Editing a nanobody against the Entomospira protease Prp

The surface covered by this nanobody had a helix along one side, a strand along the other, and a short proline-containing loop joining them. It belonged to the ribosomal processing cysteine protease Prp from Entomospira, and it presented a patch of aliphatic side chains bordered by polar and charged ones. All structures and outcomes here were computed, with predictions rather than assays deciding each comparison.

Target sequence: MITVSITNHKGFIQQLTISGHSVYKSSNESLSVVCLAVSLLSRTTTRFLQKVDKIHDIHIDDGFLQWQVRTLEYDPVVKTSLDMLLLGLQDLVSEWPNELVIQTHEE

Starting nanobody: QVQLQESGGGLVQAGGSLRLSCAASGSLTGVINEGWYRQAPGKQRELVAVIASENTGYADSVKGRFTISRDNAKNTVYLQMDSLRPEDTAVYYCNALTFGDNLRDYWGQGTQVTVSS

Predicted starting complex, target first:
């Protein structure tokens, strides 16, 4: 199961963590389609936010992605980027809830 | 504000069954997932079961013993717990995650489940 954890402070996103693996495979595949979809969505979002200098402490490893937001206050670029990511992840959760879950935590 | 209310917890012997219920006090809009978490003394809260749309997911420790379901007419999520073990002893929390304008997290107050050996 892949876990997407969003940590907030005063209602603003501060940290994204994506961890774990999906073992779901369609026929003829060496890859999980859920892992592939999550990787593409999350890495695209991460690369964009890094390019516009909105995140730091970026850690990427096999089955692990984490970063922190630079500002401690509302940022519309971060909010919009995360909302787009969440719409894609929501569709995956709806189809494969045994492979992907989204969680929040308030600091 | 919508509130979640758990019921159905209690004391049960190992091998027994319980059914937990989670009722929402109003309509939730933009539900991503609903589920059950548990927290044993001295441990972190862990996911037990999740439902999204009509699809379900389970932690490995409860697969084949626990069943999550939803009654849309009653706006209620259930956790059927069969073949209970002492290690299932925990406070069980229901949860709903919504994404309307913002991502919002709703938690019940928790219900105690105690499984005696």
């Amino acid at each position: 199961m892949i876990t997407v954890s969003i940590t907030n402070h005063k209602g603003f996103i501060q940290q994204l963590t994506i961890s774990g693996h999906s073992v779901y495979k369609s026929s003829n595949e060496s890859l999980s389609v859920v892992c592939l979809a999550v990787s593409l969505l999350s890495r695209t979002t991460t690369r964009f936010l890094q390019k516009v200098d909105k995140i730091h402490d970026i850690h990427i490893d096999d089955g692990f992605l984490q970063w922190q937001v630079r500002t401690l206050e509302y940022d519309p670029v971060v909010k919009t980027s995360l909302d787009m990511l969440l719409l894609g992840l929501q569709d995956l959760v709806s189809e494969w809830p045994n492979e992907l879950v989204i969680q929040t935590h308030e600091e | 504000q919508v509130q979640l209310q758990e019921s159905g917890g209690g004391l049960v012997q190992a091998g027994g069954s319980l059914r937990l219920s989670c009722a929402a006090s109003g309509s939730l809009t933009g539900v991503i997932n609903e589920g059950w978490y548990r927290q044993a003394p001295g441990k972190q809260r862990e996911l037990v079961a999740v439902i999204a749309s009509e699809n379900t997911g389970y932690a490995d420790s409860v697969k084949g013993r626990f069943t999550i379901s939803r009654d849309n007419a009653k706006n209620t999520v259930y956790l059927q717990m069969d073949s209970l073990r002492p290690e299932d002893t925990a406070v069980y929390y229901c949860n709903a995650l919504t994404f309307g304008d913002n991502l919002r997290d709703y938690w019940g107050q928790g219900t105690q489940v105690t499984v005696s050996s």

Numbering runs sequentially along each chain and follows no antibody scheme. In the starting model, CDR1 lay against target Q90, V93 and I102, CDR2 covered the loop around target P97, and CDR3 reached from the helix to the strand. From the framework, Y37 hydrogen-bonded to target Q103, and L47 rested on target M1 and V101. Each round applied edits to the best nanobody so far, the baseline.

Round 1 combined T56F, L97K and F99K. T56 in CDR2 had grazed target P97 and N98, while in CDR3, L97 had rested on target I102 and F99 on target D83, L86 and L87. The variant was expected to be a much weaker binder. It could not be placed reliably, so its contacts were unknown, but putting two lysines against largely hydrophobic surface was probably costly.

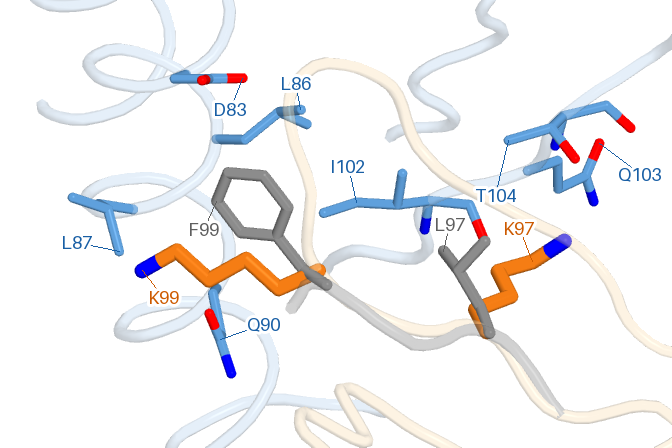
F99K and L97K, laid onto the earlier pose near target D83, L86, L87 and I102, with old side chains gray, new ones orange and target residues blue. Dashes in these pictures mark polar contacts in a single prediction; a bond that most other predictions lack is treated as absent in the text.

Round 2 made I32V and N33L in CDR1 and N55G in CDR2. I32 had touched target Q90, V93 and I102, and N33 target V93. N55 had lain on target P97 and hydrogen-bonded to the target backbone at S94 and E95. A far weaker binder was predicted, with no dependable pose. Glycine cannot supply an amide's hydrogen bonds, which may have mattered, though the CDR1 edits could share the blame.

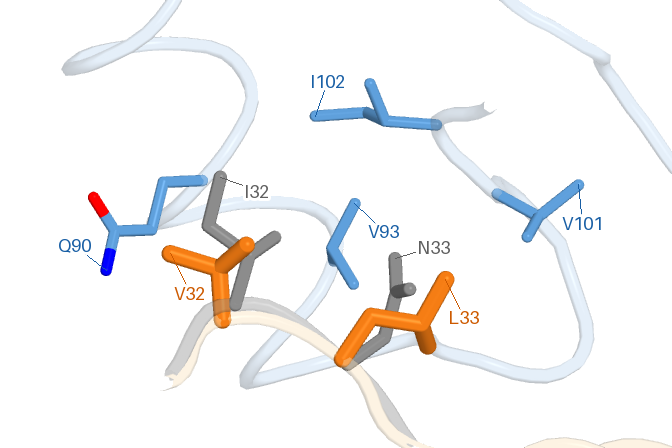
I32V and N33L, laid onto the earlier pose beside target Q90, V93, V101 and I102.

In round 3 the edits were S53L and D105T. S53 in CDR2 had only brushed target S94, whereas D105 in CDR3 had packed against target T104 and hydrogen-bonded to it. This design too was expected to bind much more weakly, and its position was uncertain. Leucine's bulk or threonine's branching may have fitted poorly.

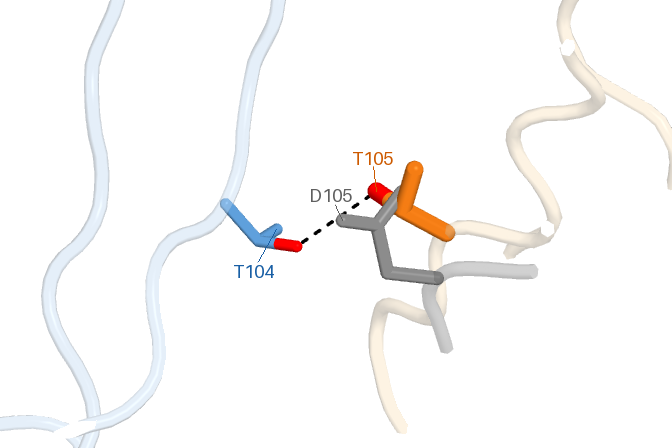
D105T beside target T104.

Round 4 paired N55T, at the residue holding target S94, E95 and P97, with D101Y in CDR3, where the aspartate had made a backbone hydrogen bond to target K79. The expectation was a much weaker binder. No clear pose emerged. Threonine is shorter than asparagine and perhaps could not reach the same backbone groups, but the tyrosine's part was unknown.

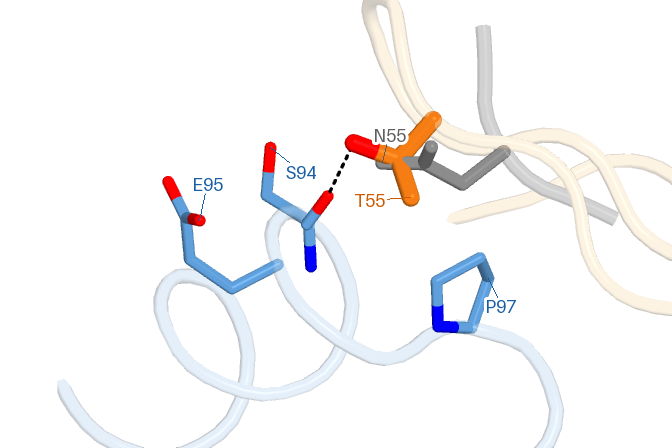
N55T with target S94, E95 and P97.

Round 5 brought S53G, F99Y and N102T. F99 had sat on the target helix, while S53 and N102 had made glancing contact with target S94 and K79, respectively. Predicted binding fell sharply, and the starting design remained the baseline. Without a trustworthy pose, contacts could not explain the loss or assign it to one edit.

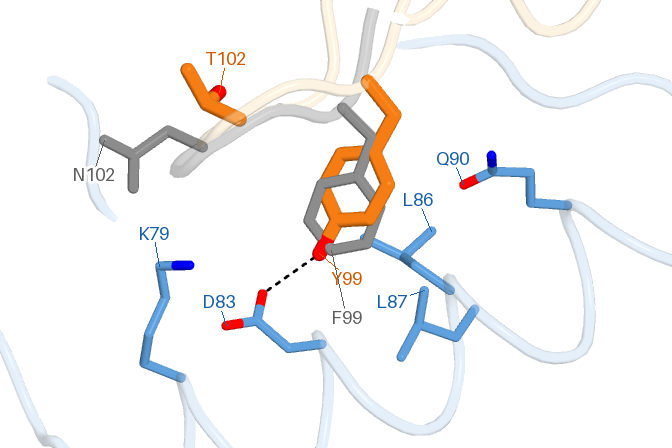
F99Y and N102T near target K79, D83, L86 and L87.

Round 6 changed CDR3 on both sides of the site, with F99L over target D83, L86 and L87, and D105W at target T104. The result was expected to be a far weaker binder, again without a settled placement. Leucine may have covered the helix less well than a flat ring, and tryptophan may have been too large beside the strand.

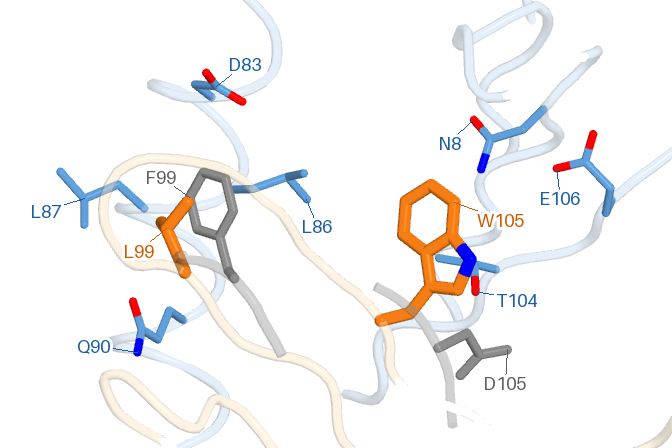
F99L and D105W with target D83, L86, L87, T104 and their neighbours.

Round 7 tried G30D and D105S. G30 in CDR1 had skimmed target Q90, and D105 had held its hydrogen bond to target T104. This variant was expected to be a stronger binder and became the baseline. D30 made no consistent contact, S105 only grazed target T104, and binder L103 came away from target L86. The contacts therefore did not explain the gain, although a small neutral residue may be cheaper than aspartate to shield from water beside the strand.

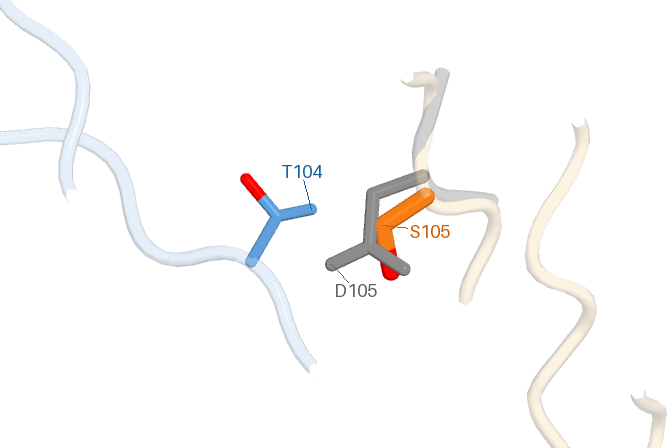
D105S next to target T104.

Round 8 introduced V50L, T56Y and L103I. In CDR2, V50 had packed against target P97, with T56 just reaching target P97 and N98. L103 in CDR3 had lain on target I6 and T104. A weaker binder was predicted, and the edits were dropped. I103 added target L86 and S105 gained a hydrogen bond to target T104, but L50 and Y56 made only light contact, and CDR1 lost its packing on target V93 and I102. The larger CDR2 residues may have propped that side of the nanobody away.

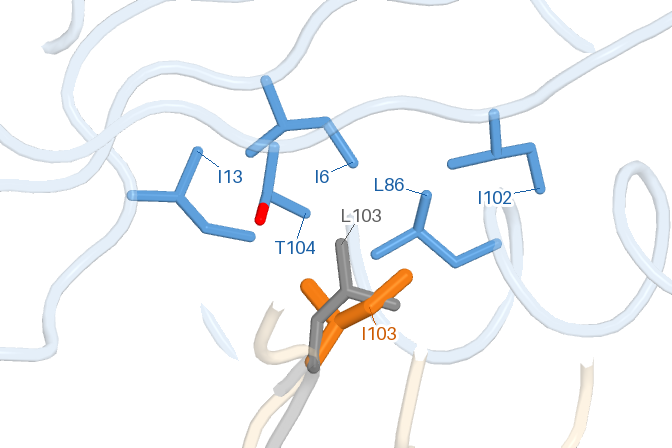
L103I among target I6, I13, L86, I102 and T104.

Round 9 made N33Q, F99Y and D101E. N33 had touched only target V93, F99 had covered target D83, L86 and L87, and D101 had made the backbone hydrogen bond to target K79. The design was expected to be a much stronger binder, and all three edits were carried forward.

Q33 now lay across target V93, V101 and I102 and hydrogen-bonded to the I102 backbone. Y99 kept target D83 and L86, gave up L87, and hydrogen-bonded to both the side chain and backbone of D83. E101 preserved the bond to target K79. Binder L103 regained target L86, while I32 lost target V93 and I102. Glutamine's extra carbon probably let its amide reach the strand, and tyrosine offered a donor to an acidic neighbour. Still, no edit was isolated, and F99Y had also been part of the loss in round 5.

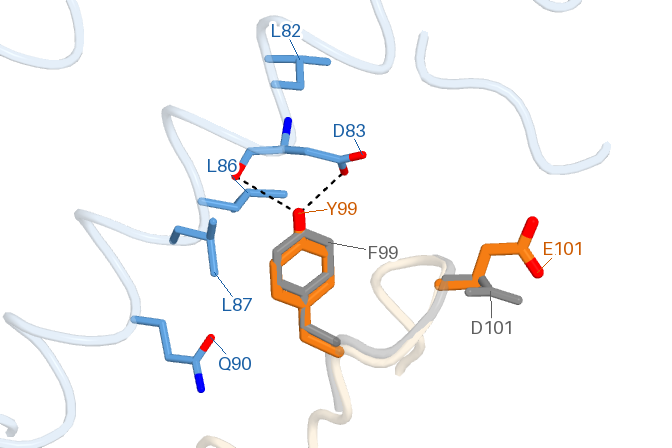
F99Y and D101E, with target D83, L86, L87 and Q90.

Round 10 tested A52V, N55S and Y99Q. A52 in CDR2 had fitted against target V93 and P97, N55 had held target P97 and the S94 backbone, and Y99 had engaged target D83 and L86. Binding was predicted to be far weaker. V52 shifted to target S94, S55 kept target P97 but lost the hydrogen bond, and Q99 scarcely met the helix. Binder Q33 lost its packing too, although S105 gained a bond to target T104. The holds on both loop and helix seemed to have loosened.

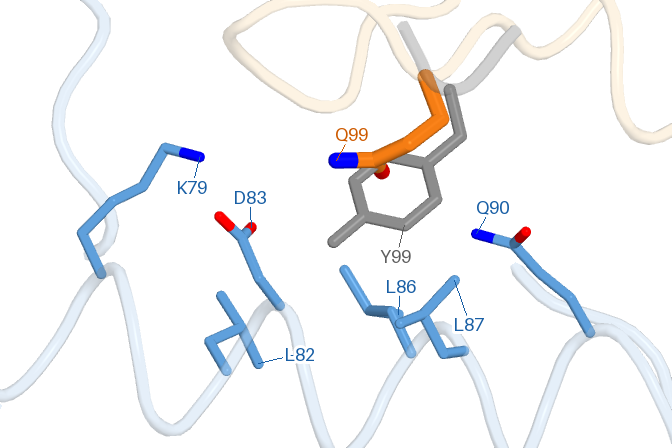
Y99Q near target K79, D83, L86 and Q90.

Round 11 consisted of S53N, G57E and Y99F. S53 had been in marginal contact with target S94, and G57 with target P97 and N98, while Y99 had hydrogen-bonded to target D83. The variant was expected to be a much weaker binder and had no reliable pose. Losing the hydroxyl plausibly contributed, but earlier baselines had been placed with phenylalanine there, so the CDR2 edits were also suspect.

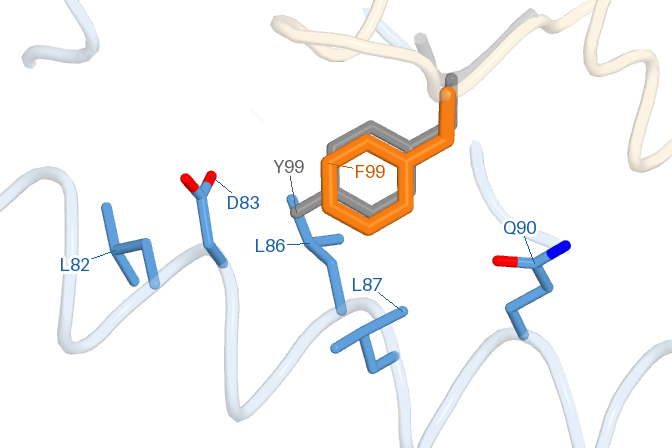
Y99F beside target D83, L86 and L87.

In round 12 came Y58T, L97I and S105I. Y58 in CDR2 had brushed target M1, L97 had rested on target I102, and S105 had lightly touched target T104. The prediction was again a far weaker binder with an unresolved pose. A bulky hydrophobe at binder position 105 was one possible cause, in keeping with the threonine and tryptophan variants.

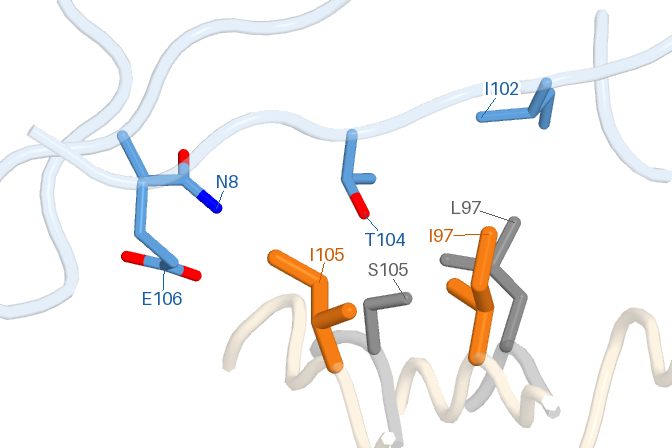
L97I and S105I near target N8, I102, T104 and E106.

Round 13 applied D30G, L97I and G100T. Neither D30 in CDR1 nor G100 in CDR3 had made lasting contact, and L97 had packed against target I102. A stronger binder was expected, and this became the baseline. G30 and T100 had no steady partners, and I97 only skimmed target I102, Q103 and T104. Elsewhere, V50 gained packing on target V101, L103 on target I102 and S105 on target T104, while Y99 lost packing on target D83 but kept a hydrogen bond to it. The benefit was probably indirect, from a closer seating on the strand. The return to G30 also suggested that aspartate there had been dispensable.

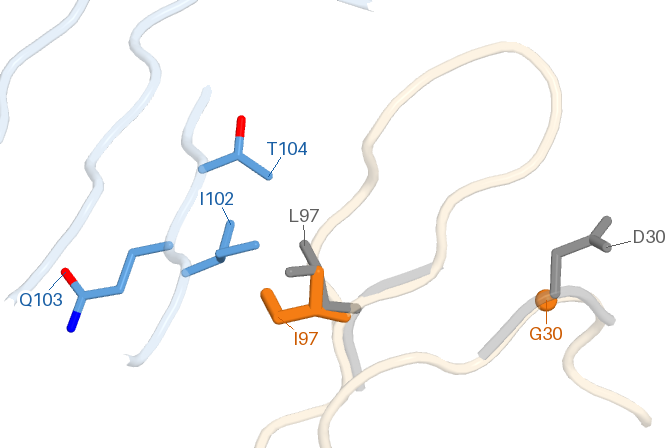
L97I and D30G, with target I102, Q103 and T104.

Round 14 combined N55Q, I97D and R104N. N55 had hydrogen-bonded to the target S94 backbone and packed against target E95 and P97. Binder I97 and R104 had just reached the target strand. This was expected to be a much weaker binder, and no pose could be trusted. Glutamine may have carried the amide too far, and a charge at binder position 97, as in round 1, probably suited the neighbourhood of target I102 poorly.

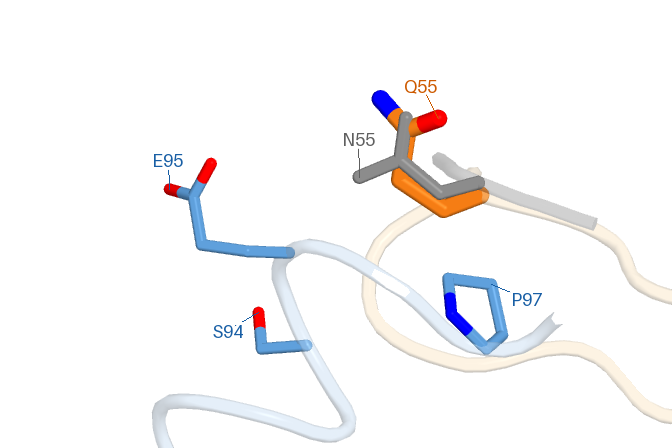
N55Q beside target S94, E95 and P97.

Round 15 made E101D and S105N, at the backbone hydrogen bond to target K79 and the packing contact with target T104. Weaker binding was predicted. Both contacts survived, and N105 even added a hydrogen bond to the target T104 backbone, so the contacts gave no explanation. An extra hydrogen bond does not necessarily repay the cost of removing water from its partners.

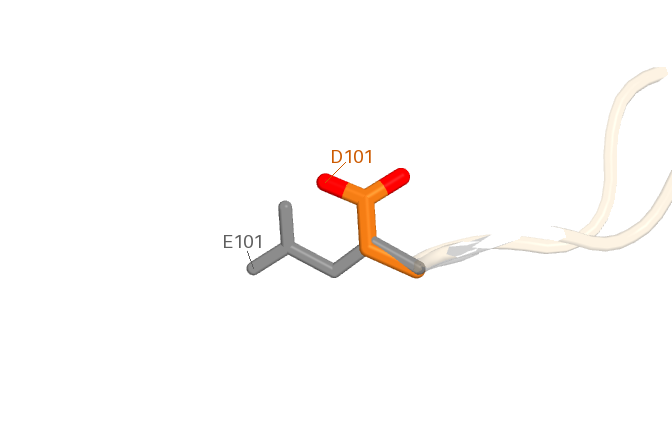
E101D, with no target residue near enough to be drawn.

Round 16 put Y99F, L103F and R104Y into CDR3. Y99 had engaged target D83 and L86, L103 had nestled among target I6, L86, I102 and T104, and R104 had grazed target T104. The variant was expected to be a far weaker binder. F99 packed on the helix without a hydrogen bond, F103 met the same residues as the leucine, and Y104 found no steady partner. S105 gained a bond to target T104, but Y37 lost its bond to target Q103 and V50 left target V101. The missing hydroxyl may have counted, and the larger F103 may have displaced the nanobody from the strand.

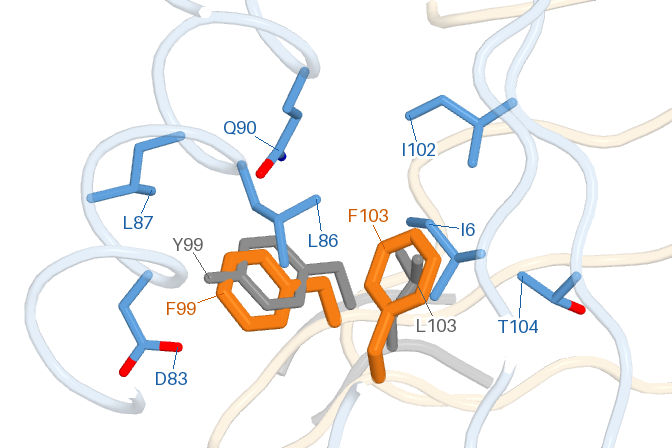
L103F and Y99F among target I6, D83, L86, I102 and T104.

The best design overall was the round 13 baseline, which differed from the start by N33Q, L97I, F99Y, G100T, D101E and D105S. Its interface was modelled with confidence, and it was expected to be a much stronger binder than the starting nanobody.

Final nanobody: QVQLQESGGGLVQAGGSLRLSCAASGSLTGVIQEGWYRQAPGKQRELVAVIASENTGYADSVKGRFTISRDNAKNTVYLQMDSLRPEDTAVYYCNAITYTENLRSYWGQGTQVTVSS

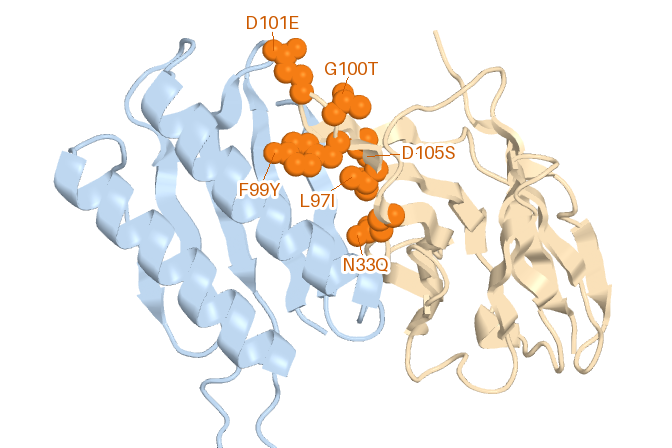
The whole final complex, with the target pale blue, the binder pale orange and side chains that differ from the start as orange spheres.

Because edits always came in groups, preferences at single positions remained inferences. The predictions favored hydrophobic packing flanked by well-placed hydrogen bonds. On the binder, that meant glutamine at 33 to cover target V93, V101 and I102 and reach the strand backbone, tyrosine at 99 to pack on target L86 and bond to D83, and leucine at 103 between helix and strand. Asparagine at 55 held the target S94 backbone, with the compact V50 and A52 against target P97. Binder Y37 and E101 supplied bonds to target Q103 and K79, and a small serine at 105 sat best beside target T104.

The predictions disfavored designs with a charge at binder position 97, a non-aromatic residue at 99, more bulk at 50, 52 or 103, or anything larger than serine at 105. Every design that replaced S53 or N55 was also expected to bind far more weakly, so they favored leaving that part of CDR2 unchanged.